# Shaping a minibinder against an oyster SCP domain

A phenylalanine carried on a loop, with other aromatic side chains nearby, marks this site on an SCP domain-containing protein from oysters (Ostreidae). The binder was a helical miniprotein of 65 residues. Every structure and every effect on binding described here was computed, not measured.

Target sequence: MNTNLCPFPVLFFLQVLTLCSGNYVQEHNAIRSMVDPPAANMKKLMYSRELESIAQQHASGCSFNHNDHRSRQSHVFSSVGENIFYGRKGDNITDAIEYWREQGDYYNIRTNECQLFKFCEYYTQVTWADSNYVGCGKSDCGENSFIVCNYASSITLNQRPYIPSRL

Starting binder sequence: MSERERRTIELLRETRRIFREAHRRGEEVSNAERARLIDAFVELGFNPNYALRIIDVIRKAVEAE

Predicted starting complex, target first:
Amino acid sequence: MNTNLCPFPVLFFLQVLTLCSGNYVQEHNAIRSMVDPPAANMKKLMYSRELESIAQQHASGCSFNHNDHRSRQSHVFSSVGENIFYGRKGDNITDAIEYWREQGDYYNIRTNECQLFKFCEYYTQVTWADSNYVGCGKSDCGENSFIVCNYASSITLNQRPYIPSRL
Amino acid sequence: MSERERRTIELLRETRRIFREAHRRGEEVSNAERARLIDAFVELGFNPNYALRIIDVIRKAVEAE
Repeated sequence: MNTNLCPFPVLFFLQVLTLCSGNYVQEHNAIRSMVDPPAANMKKLMYSRELESIAQQHASGCSFNHNDHRSRQSHVFSSVGENIFYGRKGDNITDAIEYWREQGDYYNIRTNECQLFKFCEYYTQVTWADSNYVGCGKSDCGENSFIVCNYASSITLNQRPYIPSRL
Repeated sequence: MSERERRTIELLRETRRIFREAHRRGEEVSNAERARLIDAFVELGFNPNYALRIIDVIRKAVEAE
């Protein structure tokens, strides 16, 4: 159970534990709920213990690369996406999520284009409307950290992550 | 072309050569070698998270050859 550094100490015991154990899921959903332009079809992500296990196992390898076997490692999901983050010791999953969200600064949903020589796929995975599940892991790798999140489903290249609302 | 741009091109070519050789042998590039490559890009001024994406793009391009 990952309950460290919970920001709401005044809440009663059960709500504090729930917030701490679901923190990265809630952080994803906050970003997904606030996309600009707004989404017409954004689903709420749910926690997956299997995706968390896959992510944590990969993070523990300290390879600083994508897990090409992630979809084959799932017994539940046929298409598993992945975001990775190279951090310093002490960086956490919140820091990784913020880095991935910032790739949205290079992404234009109206044209479905990413700025030349930039990467946008970690942002489009975070905001992928059809994803239903997420699981994340972290490992200390010497003076660095390796953070991995896996998603069901993965993004589809050349497709917008969500349908913009006309409102 | 600046010295940093020239060194960046050389590092991109070195990275491609390393991944081509590993692919030819049916082997994975080691964690130590990937870390060295990340560090080399960082020395040239790249964010390490951008560097790992560049390296992965090169790996995928090599595997598609």

The binder's third helix faced that phenylalanine, the target's Phe119, and a strand running from Ile84 to Tyr86. Its second helix lay along the target loop around Phe64. Each trial was made on the current lead, the best design up to that point, and compared with it.

## Trial 1: I54L

The binder's Ile54, in the third helix, only grazed the target's Phe119. Changing it to leucine was predicted to be neutral, so the starting design remained the lead. Leu54 sat just as loosely against the ring, probably too peripheral for a change of branching to matter.

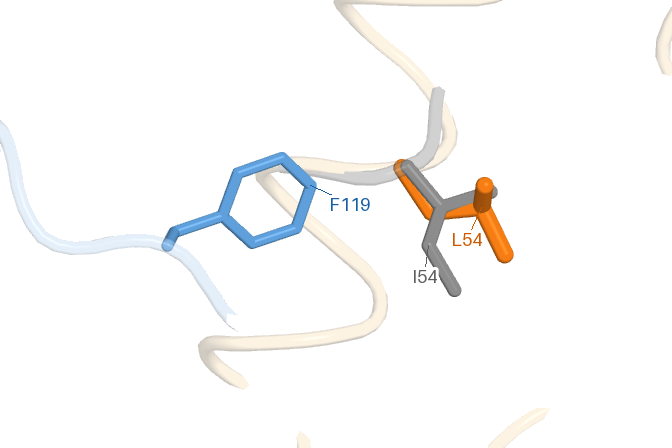
I54L beside the target's Phe119, with the old side chain gray, the new one orange and target residues blue. These views use one predicted model apiece and draw its polar contacts as dashes; the text follows the consensus of the predictions, so the two can differ.

## Trial 2: Y50Q and R59K

In the third helix, Tyr50 lay against the target's Phe117 and Phe119 and hydrogen-bonded to the Phe117 backbone, while Arg59 formed a salt bridge with the target's Asp68. The pair was predicted to impair binding severely. Lys59 preserved the bridge, but Gln50 merely brushed the target's Tyr99. The lost aromatic contacts are the likelier cause, although neither mutation was tried alone.

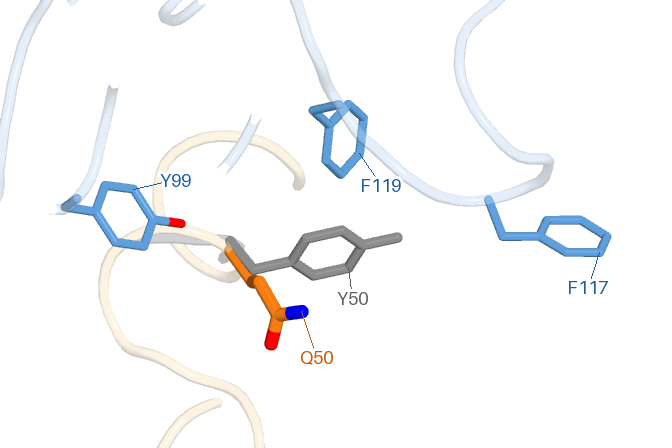
Y50Q with the target's Tyr99, Phe117 and Phe119.

## Trial 3: L52I

Leu52, also in the third helix, rested on the target's Ile84. Isoleucine here was expected to hurt. It met the target's Phe64 and Tyr86 instead, while binder Tyr50 lost its backbone hydrogen bond and Val57 left Phe119. Branching close to the backbone may have shifted how the helix sat.

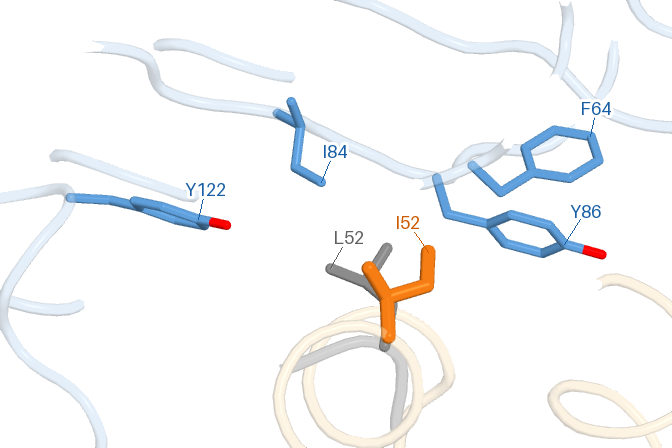
L52I among the target's Phe64, Ile84, Tyr86 and Tyr122.

## Trial 4: N31T

From the second helix, Asn31 hydrogen-bonded to the backbone of the target's Gly61 and touched Ser63. The prediction for threonine was deleterious. Thr31 bonded to the Cys62 backbone and leaned on Phe64, and binder Asp56 gained contact with the target's His66. These contacts do not readily explain the loss.

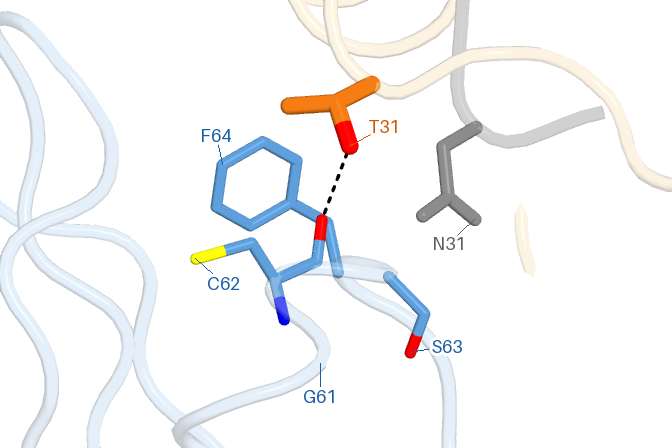
N31T beside target residues Gly61 to Phe64.

## Trial 5: R34S and P48Y

Arg34, in the second helix, hydrogen-bonded to the target's Ser63 backbone and lay along Asn65. Pro48, at the start of the third helix, sat against the target's Tyr86. Together the mutations were expected to hurt badly. The binder could not be placed with confidence, so neither new residue's contacts could be read, nor the blame divided.

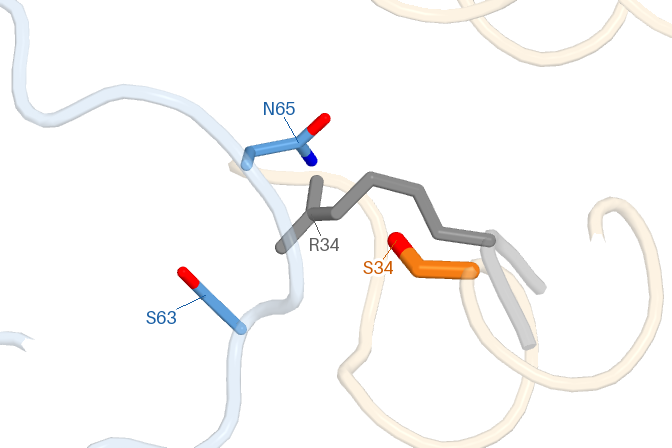
R34S with the target's Ser63 and Asn65.

## Trial 6: R34T and Y50D

These mutations replaced Arg34, on the target's Ser63 and Asn65, and Tyr50, on Phe117 and Phe119. Predicted binding stayed about the same, and the lead stood. Thr34 lay against Phe64, while Asp50 hydrogen-bonded to Tyr99 and still touched Phe119. Elsewhere, binder Asn31 moved from Ser63 to Cys62, Val57 left Phe119, and Asp56 reached Asn65 and the His66 backbone. Gains may have offset losses, and a ring at position 50 was apparently not indispensable.

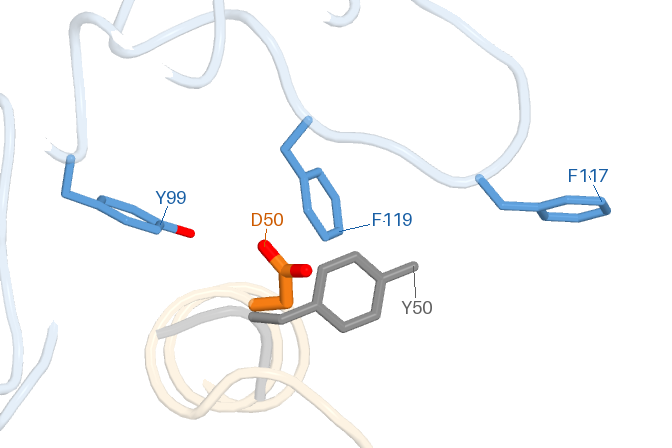
Y50D with the target's Tyr99, Phe117 and Phe119.

## Trial 7: P48G and R53F

Pro48 rested on the target's Tyr86. Arg53, further along the helix, lay against the target's Phe119 and Tyr122 and formed a salt bridge with Glu121. This combination was predicted to impair binding. Gly48 hardly reached Tyr86, Phe53 kept only Phe119, and binder Tyr50 and Val57 both came away from that ring. Either mutation could have loosened the helix's fit.

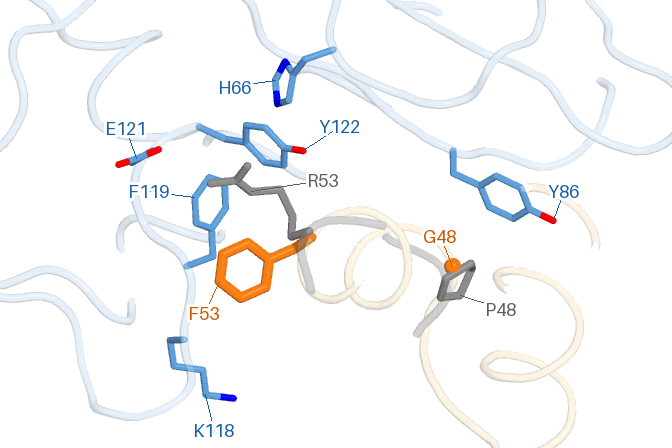
R53F and P48G with target residues including Tyr86, Phe119, Glu121 and Tyr122.

## Trial 8: R34W and Y50D

Arg34, by the target's Ser63 and Asn65, became tryptophan, and Tyr50, by Phe117 and Phe119, again became aspartate. The result was predicted to be strongly deleterious. Trp34 lay on Phe64 and Asn65, and Asp50 bonded to Tyr99 without touching Phe119. Only position 34 differed from trial 6, so alongside Asp50 the bulky indole seems to have fitted the loop much less well than threonine.

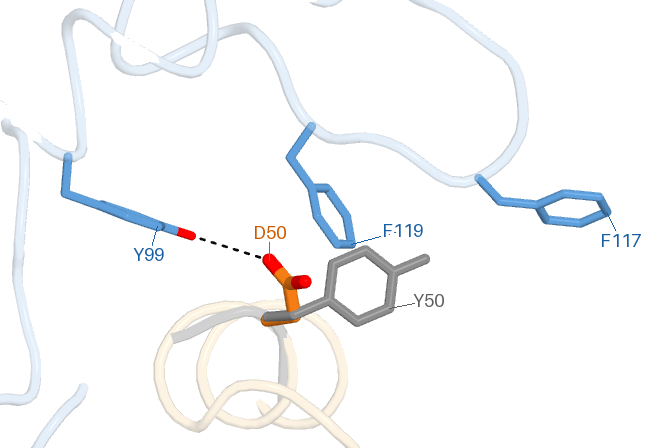
Y50D, here paired with R34W, near the target's Tyr99, Phe117 and Phe119.

## Trial 9: R34N

Here Arg34, with its hydrogen bond to the target's Ser63 backbone and its contact with Asn65, was mutated alone. Asparagine was predicted to improve binding, and this design became the current lead. Asn34 bonded to the backbone of both Ser63 and Phe64. A short amide can donate and accept hydrogen bonds with little flexibility to lose, which probably suits an exposed stretch of main chain.

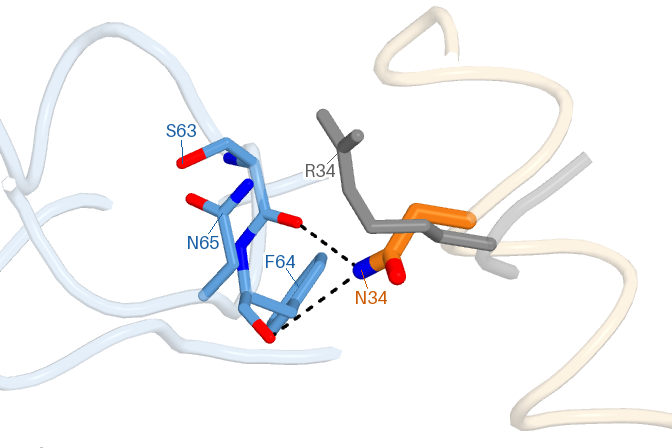
R34N with the target's Ser63, Phe64 and Asn65.

## Trial 10: E27R and R53Q

Glu27, in a binder loop, had no consistent contact with the target, whereas Arg53 engaged Phe119, Tyr122 and Glu121. The two changes were expected to help, and both were carried forward. Arg27 likewise found no steady partner. Gln53 kept the aromatic contacts and traded the salt bridge for a hydrogen bond to the target's Gln103. Binder Ile54 settled onto Phe119, while Ile38 left Phe64. Glutamine is the more plausible contributor, but an effect of the charge reversal cannot be excluded.

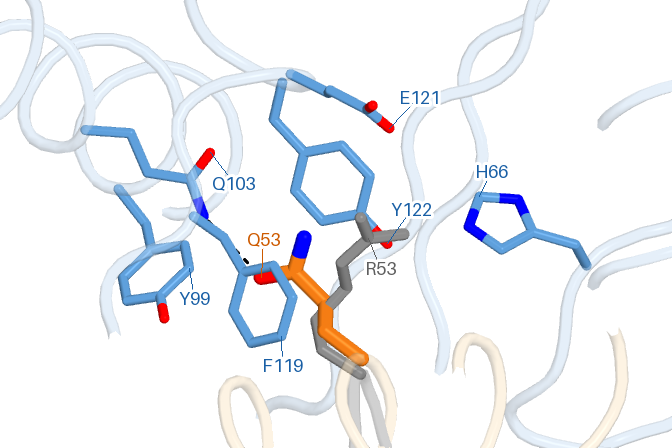
R53Q with target residues including Gln103, Phe119, Glu121 and Tyr122.

## Trial 11: N49L and I54A

In the third helix, Asn49 nestled against the target's Phe85, Tyr86 and Tyr99 and hydrogen-bonded to the Tyr86 backbone. Ile54 now rested on Phe119. Mutating both was predicted to impair binding greatly, and no reliable bound arrangement emerged. Leucine's side chain cannot hydrogen-bond and alanine offers little surface, so either could have contributed.

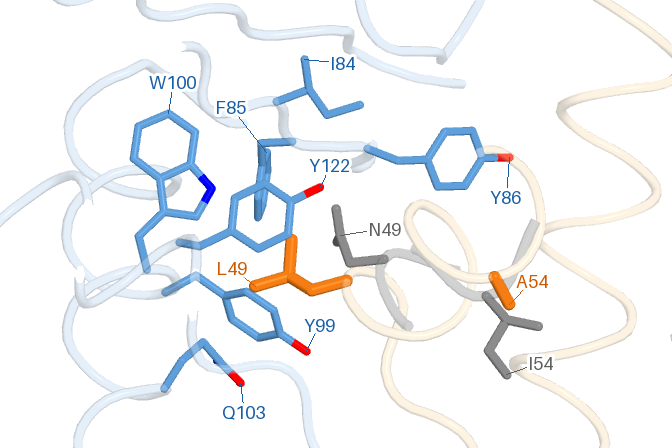
N49L and I54A with target residues including Phe85, Tyr86 and Tyr99.

## Trial 12: P48L

Pro48, against the target's Tyr86, was changed by itself. Leucine was expected to hurt considerably. Yet Leu48 still touched Tyr86, and binder Leu52 added contacts with Phe64 and Tyr86, so the contacts do not account for the loss. Proline's rigid ring may set the start of the helix, which would also fit the poor outcomes of the pairs containing Tyr48 or Gly48.

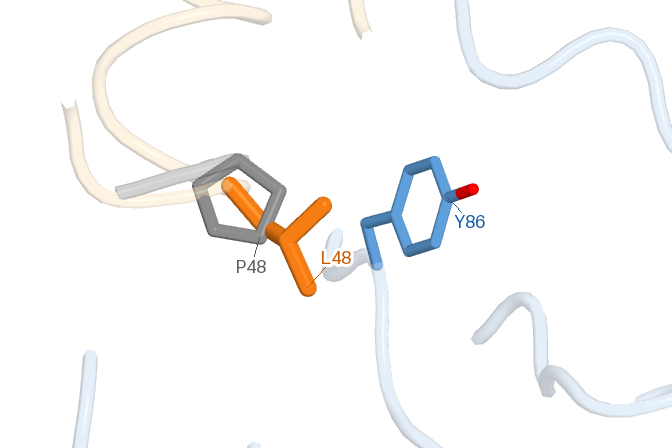
P48L against the target's Tyr86.

## Trial 13: A35L and Y50W

Ala35, in the second helix, made no lasting target contact, while Tyr50 lay on Phe117 and Phe119 and bonded to the Phe117 backbone. This pair was predicted to be beneficial and gave a new lead. Leu35 reached the target's Phe64. Trp50 retained the hydrogen bond and the Phe119 contact, though it no longer lay against Phe117. Better covering of the target's phenylalanines may explain the gain, but the credit cannot be split.

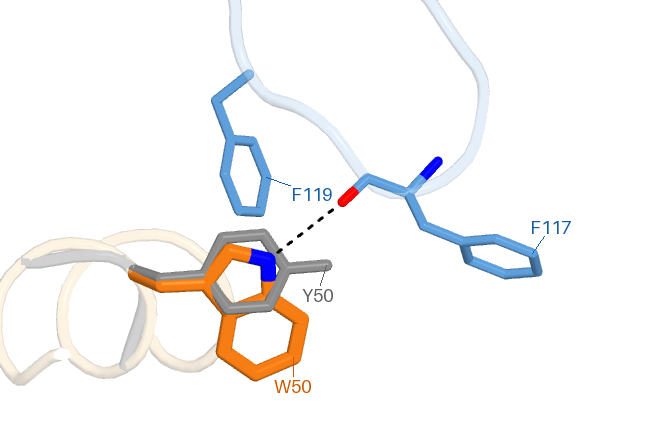
Y50W with the target's Phe117 and Phe119.

## Trial 14: N47V and Q53M

Asn47, in the loop before the third helix, lightly touched the target's Tyr99. Gln53 bonded to Gln103 and lay against Phe119 and Tyr122. A large impairment of binding was predicted. Val47 had no stable partner, and Met53 kept the aromatic contacts without the hydrogen bond. Binder Asn34 and Trp50 lost their bonds to the Phe64 and Phe117 backbones, respectively, though Trp50 gained Lys118. Asparagine often caps a helix just before proline, so either mutation may have mattered.

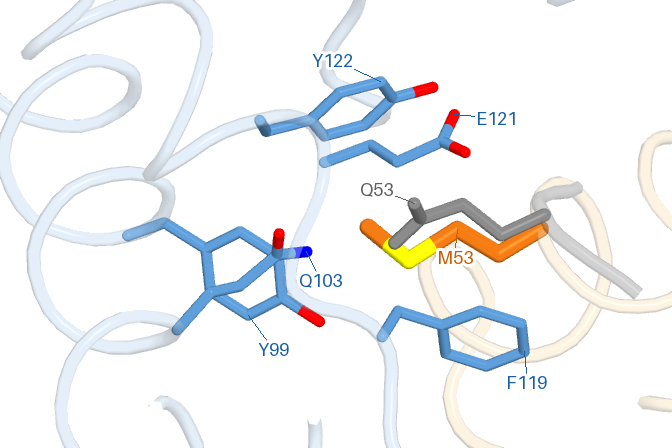
Q53M with target residues including Gln103, Phe119 and Tyr122.

## Trial 15: W50D and Q53E

Trp50 engaged the target's Phe117 backbone and Phe119, and Gln53 engaged Gln103, Phe119 and Tyr122. Making both acidic was expected to hurt. Asp50 only skimmed Tyr99 and Phe119, Glu53 stayed on the rings without bonding to Gln103, and binder Val57 left Phe119. Lost hydrogen bonds and added negative charge near the target's Glu121 are both plausible causes.

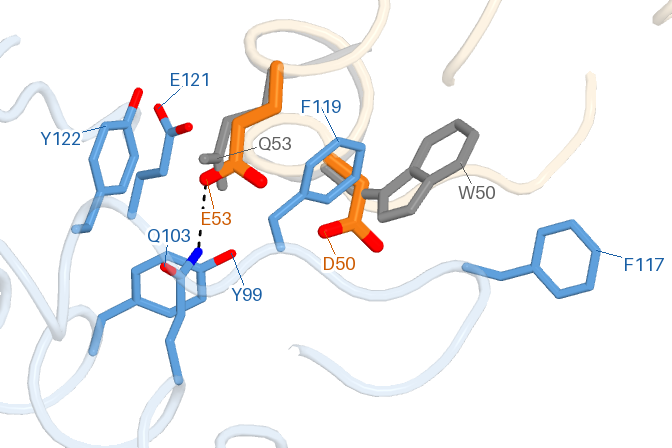
Q53E and W50D with target residues including Gln103, Phe117, Phe119 and Glu121.

## Trial 16: Q53W

Gln53, bonded to the target's Gln103 and resting on Phe119 and Tyr122, became tryptophan. This was predicted to be deleterious. Trp53 touched Phe119 and hydrogen-bonded to Glu121, and binder Leu52 gained Phe64 and Tyr86, but Ile54 and Val57 lost Phe119. As phenylalanine may have done in trial 7, the ring seems to have crowded out its neighbors.

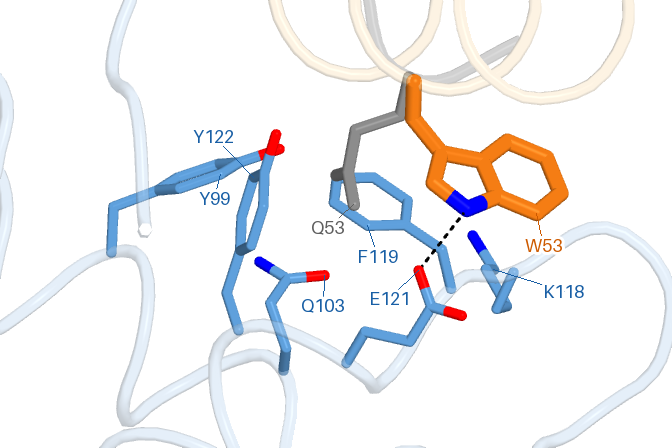
Q53W with target residues including Gln103, Phe119, Glu121 and Tyr122.

## Trial 17: A40R and D56E

Ala40, in the second helix, had no regular target partner, and Asp56, in the third, lay against the target's His66. The predicted effect was neutral, and neither mutation was kept. Arg40 made no persistent contact, while Glu56 retained His66 but brought its charge near the target's Asp68, at no evident net cost.

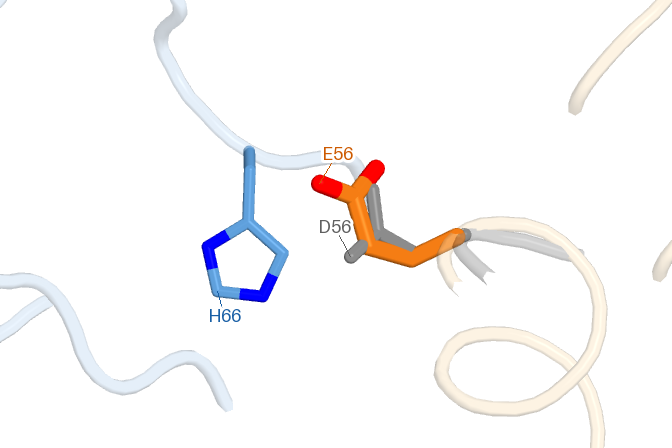
D56E beside the target's His66.

## What this target wants from a binder

The best design came from trial 13 and carried E27R, R34N, A35L, Y50W and R53Q. It was predicted to bind far better than the starting design, with a confidently modelled interface.

Final binder sequence: MSERERRTIELLRETRRIFREAHRRGREVSNAENLRLIDAFVELGFNPNWALQIIDVIRKAVEAE

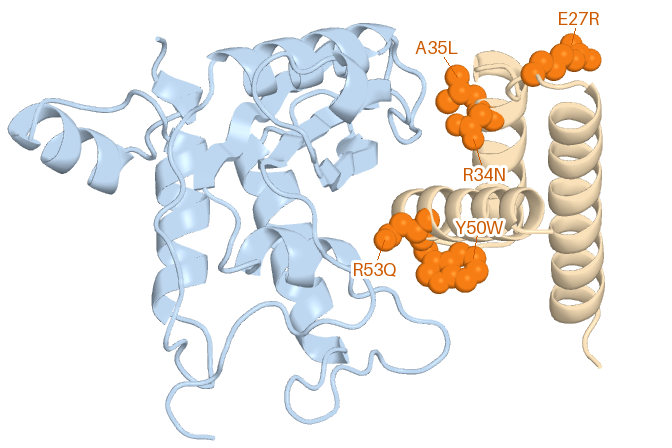
The final complex, with the target pale blue, the binder pale orange and side chains that differ from the start as orange spheres.

Along the target's Ser63 and Phe64, the predictions favor compact amides at binder positions 31 and 34, with Asn34 bonding to the backbone. Leu35 covered Phe64, though its benefit was seen only together with Trp50. At the target's strand, they favor keeping Pro48 on Tyr86 and Leu52 on Ile84. Asn49, bonded to the Tyr86 backbone, also looks worth preserving, although it was never changed alone.

Around the target's Phe119, the favored arrangement is a hydrogen-bonding aromatic at position 50, hydrophobic side chains at 54 and 57, and a slender, neutral glutamine at 53 reaching Gln103. At the edge, binder Arg59 paired with the target's Asp68, while Glu63 sat near that same negative charge and was never varied.

The predictions argue against replacing Pro48, against threonine at 31 or isoleucine at 52, and against bulky rings at 53 or, at least alongside Asp50, at 34. They also disfavor making both 50 and 53 acidic. Overall, they favor close-fitting side chains that pair with the target's backbone and leave their neighbors room on its aromatic rings.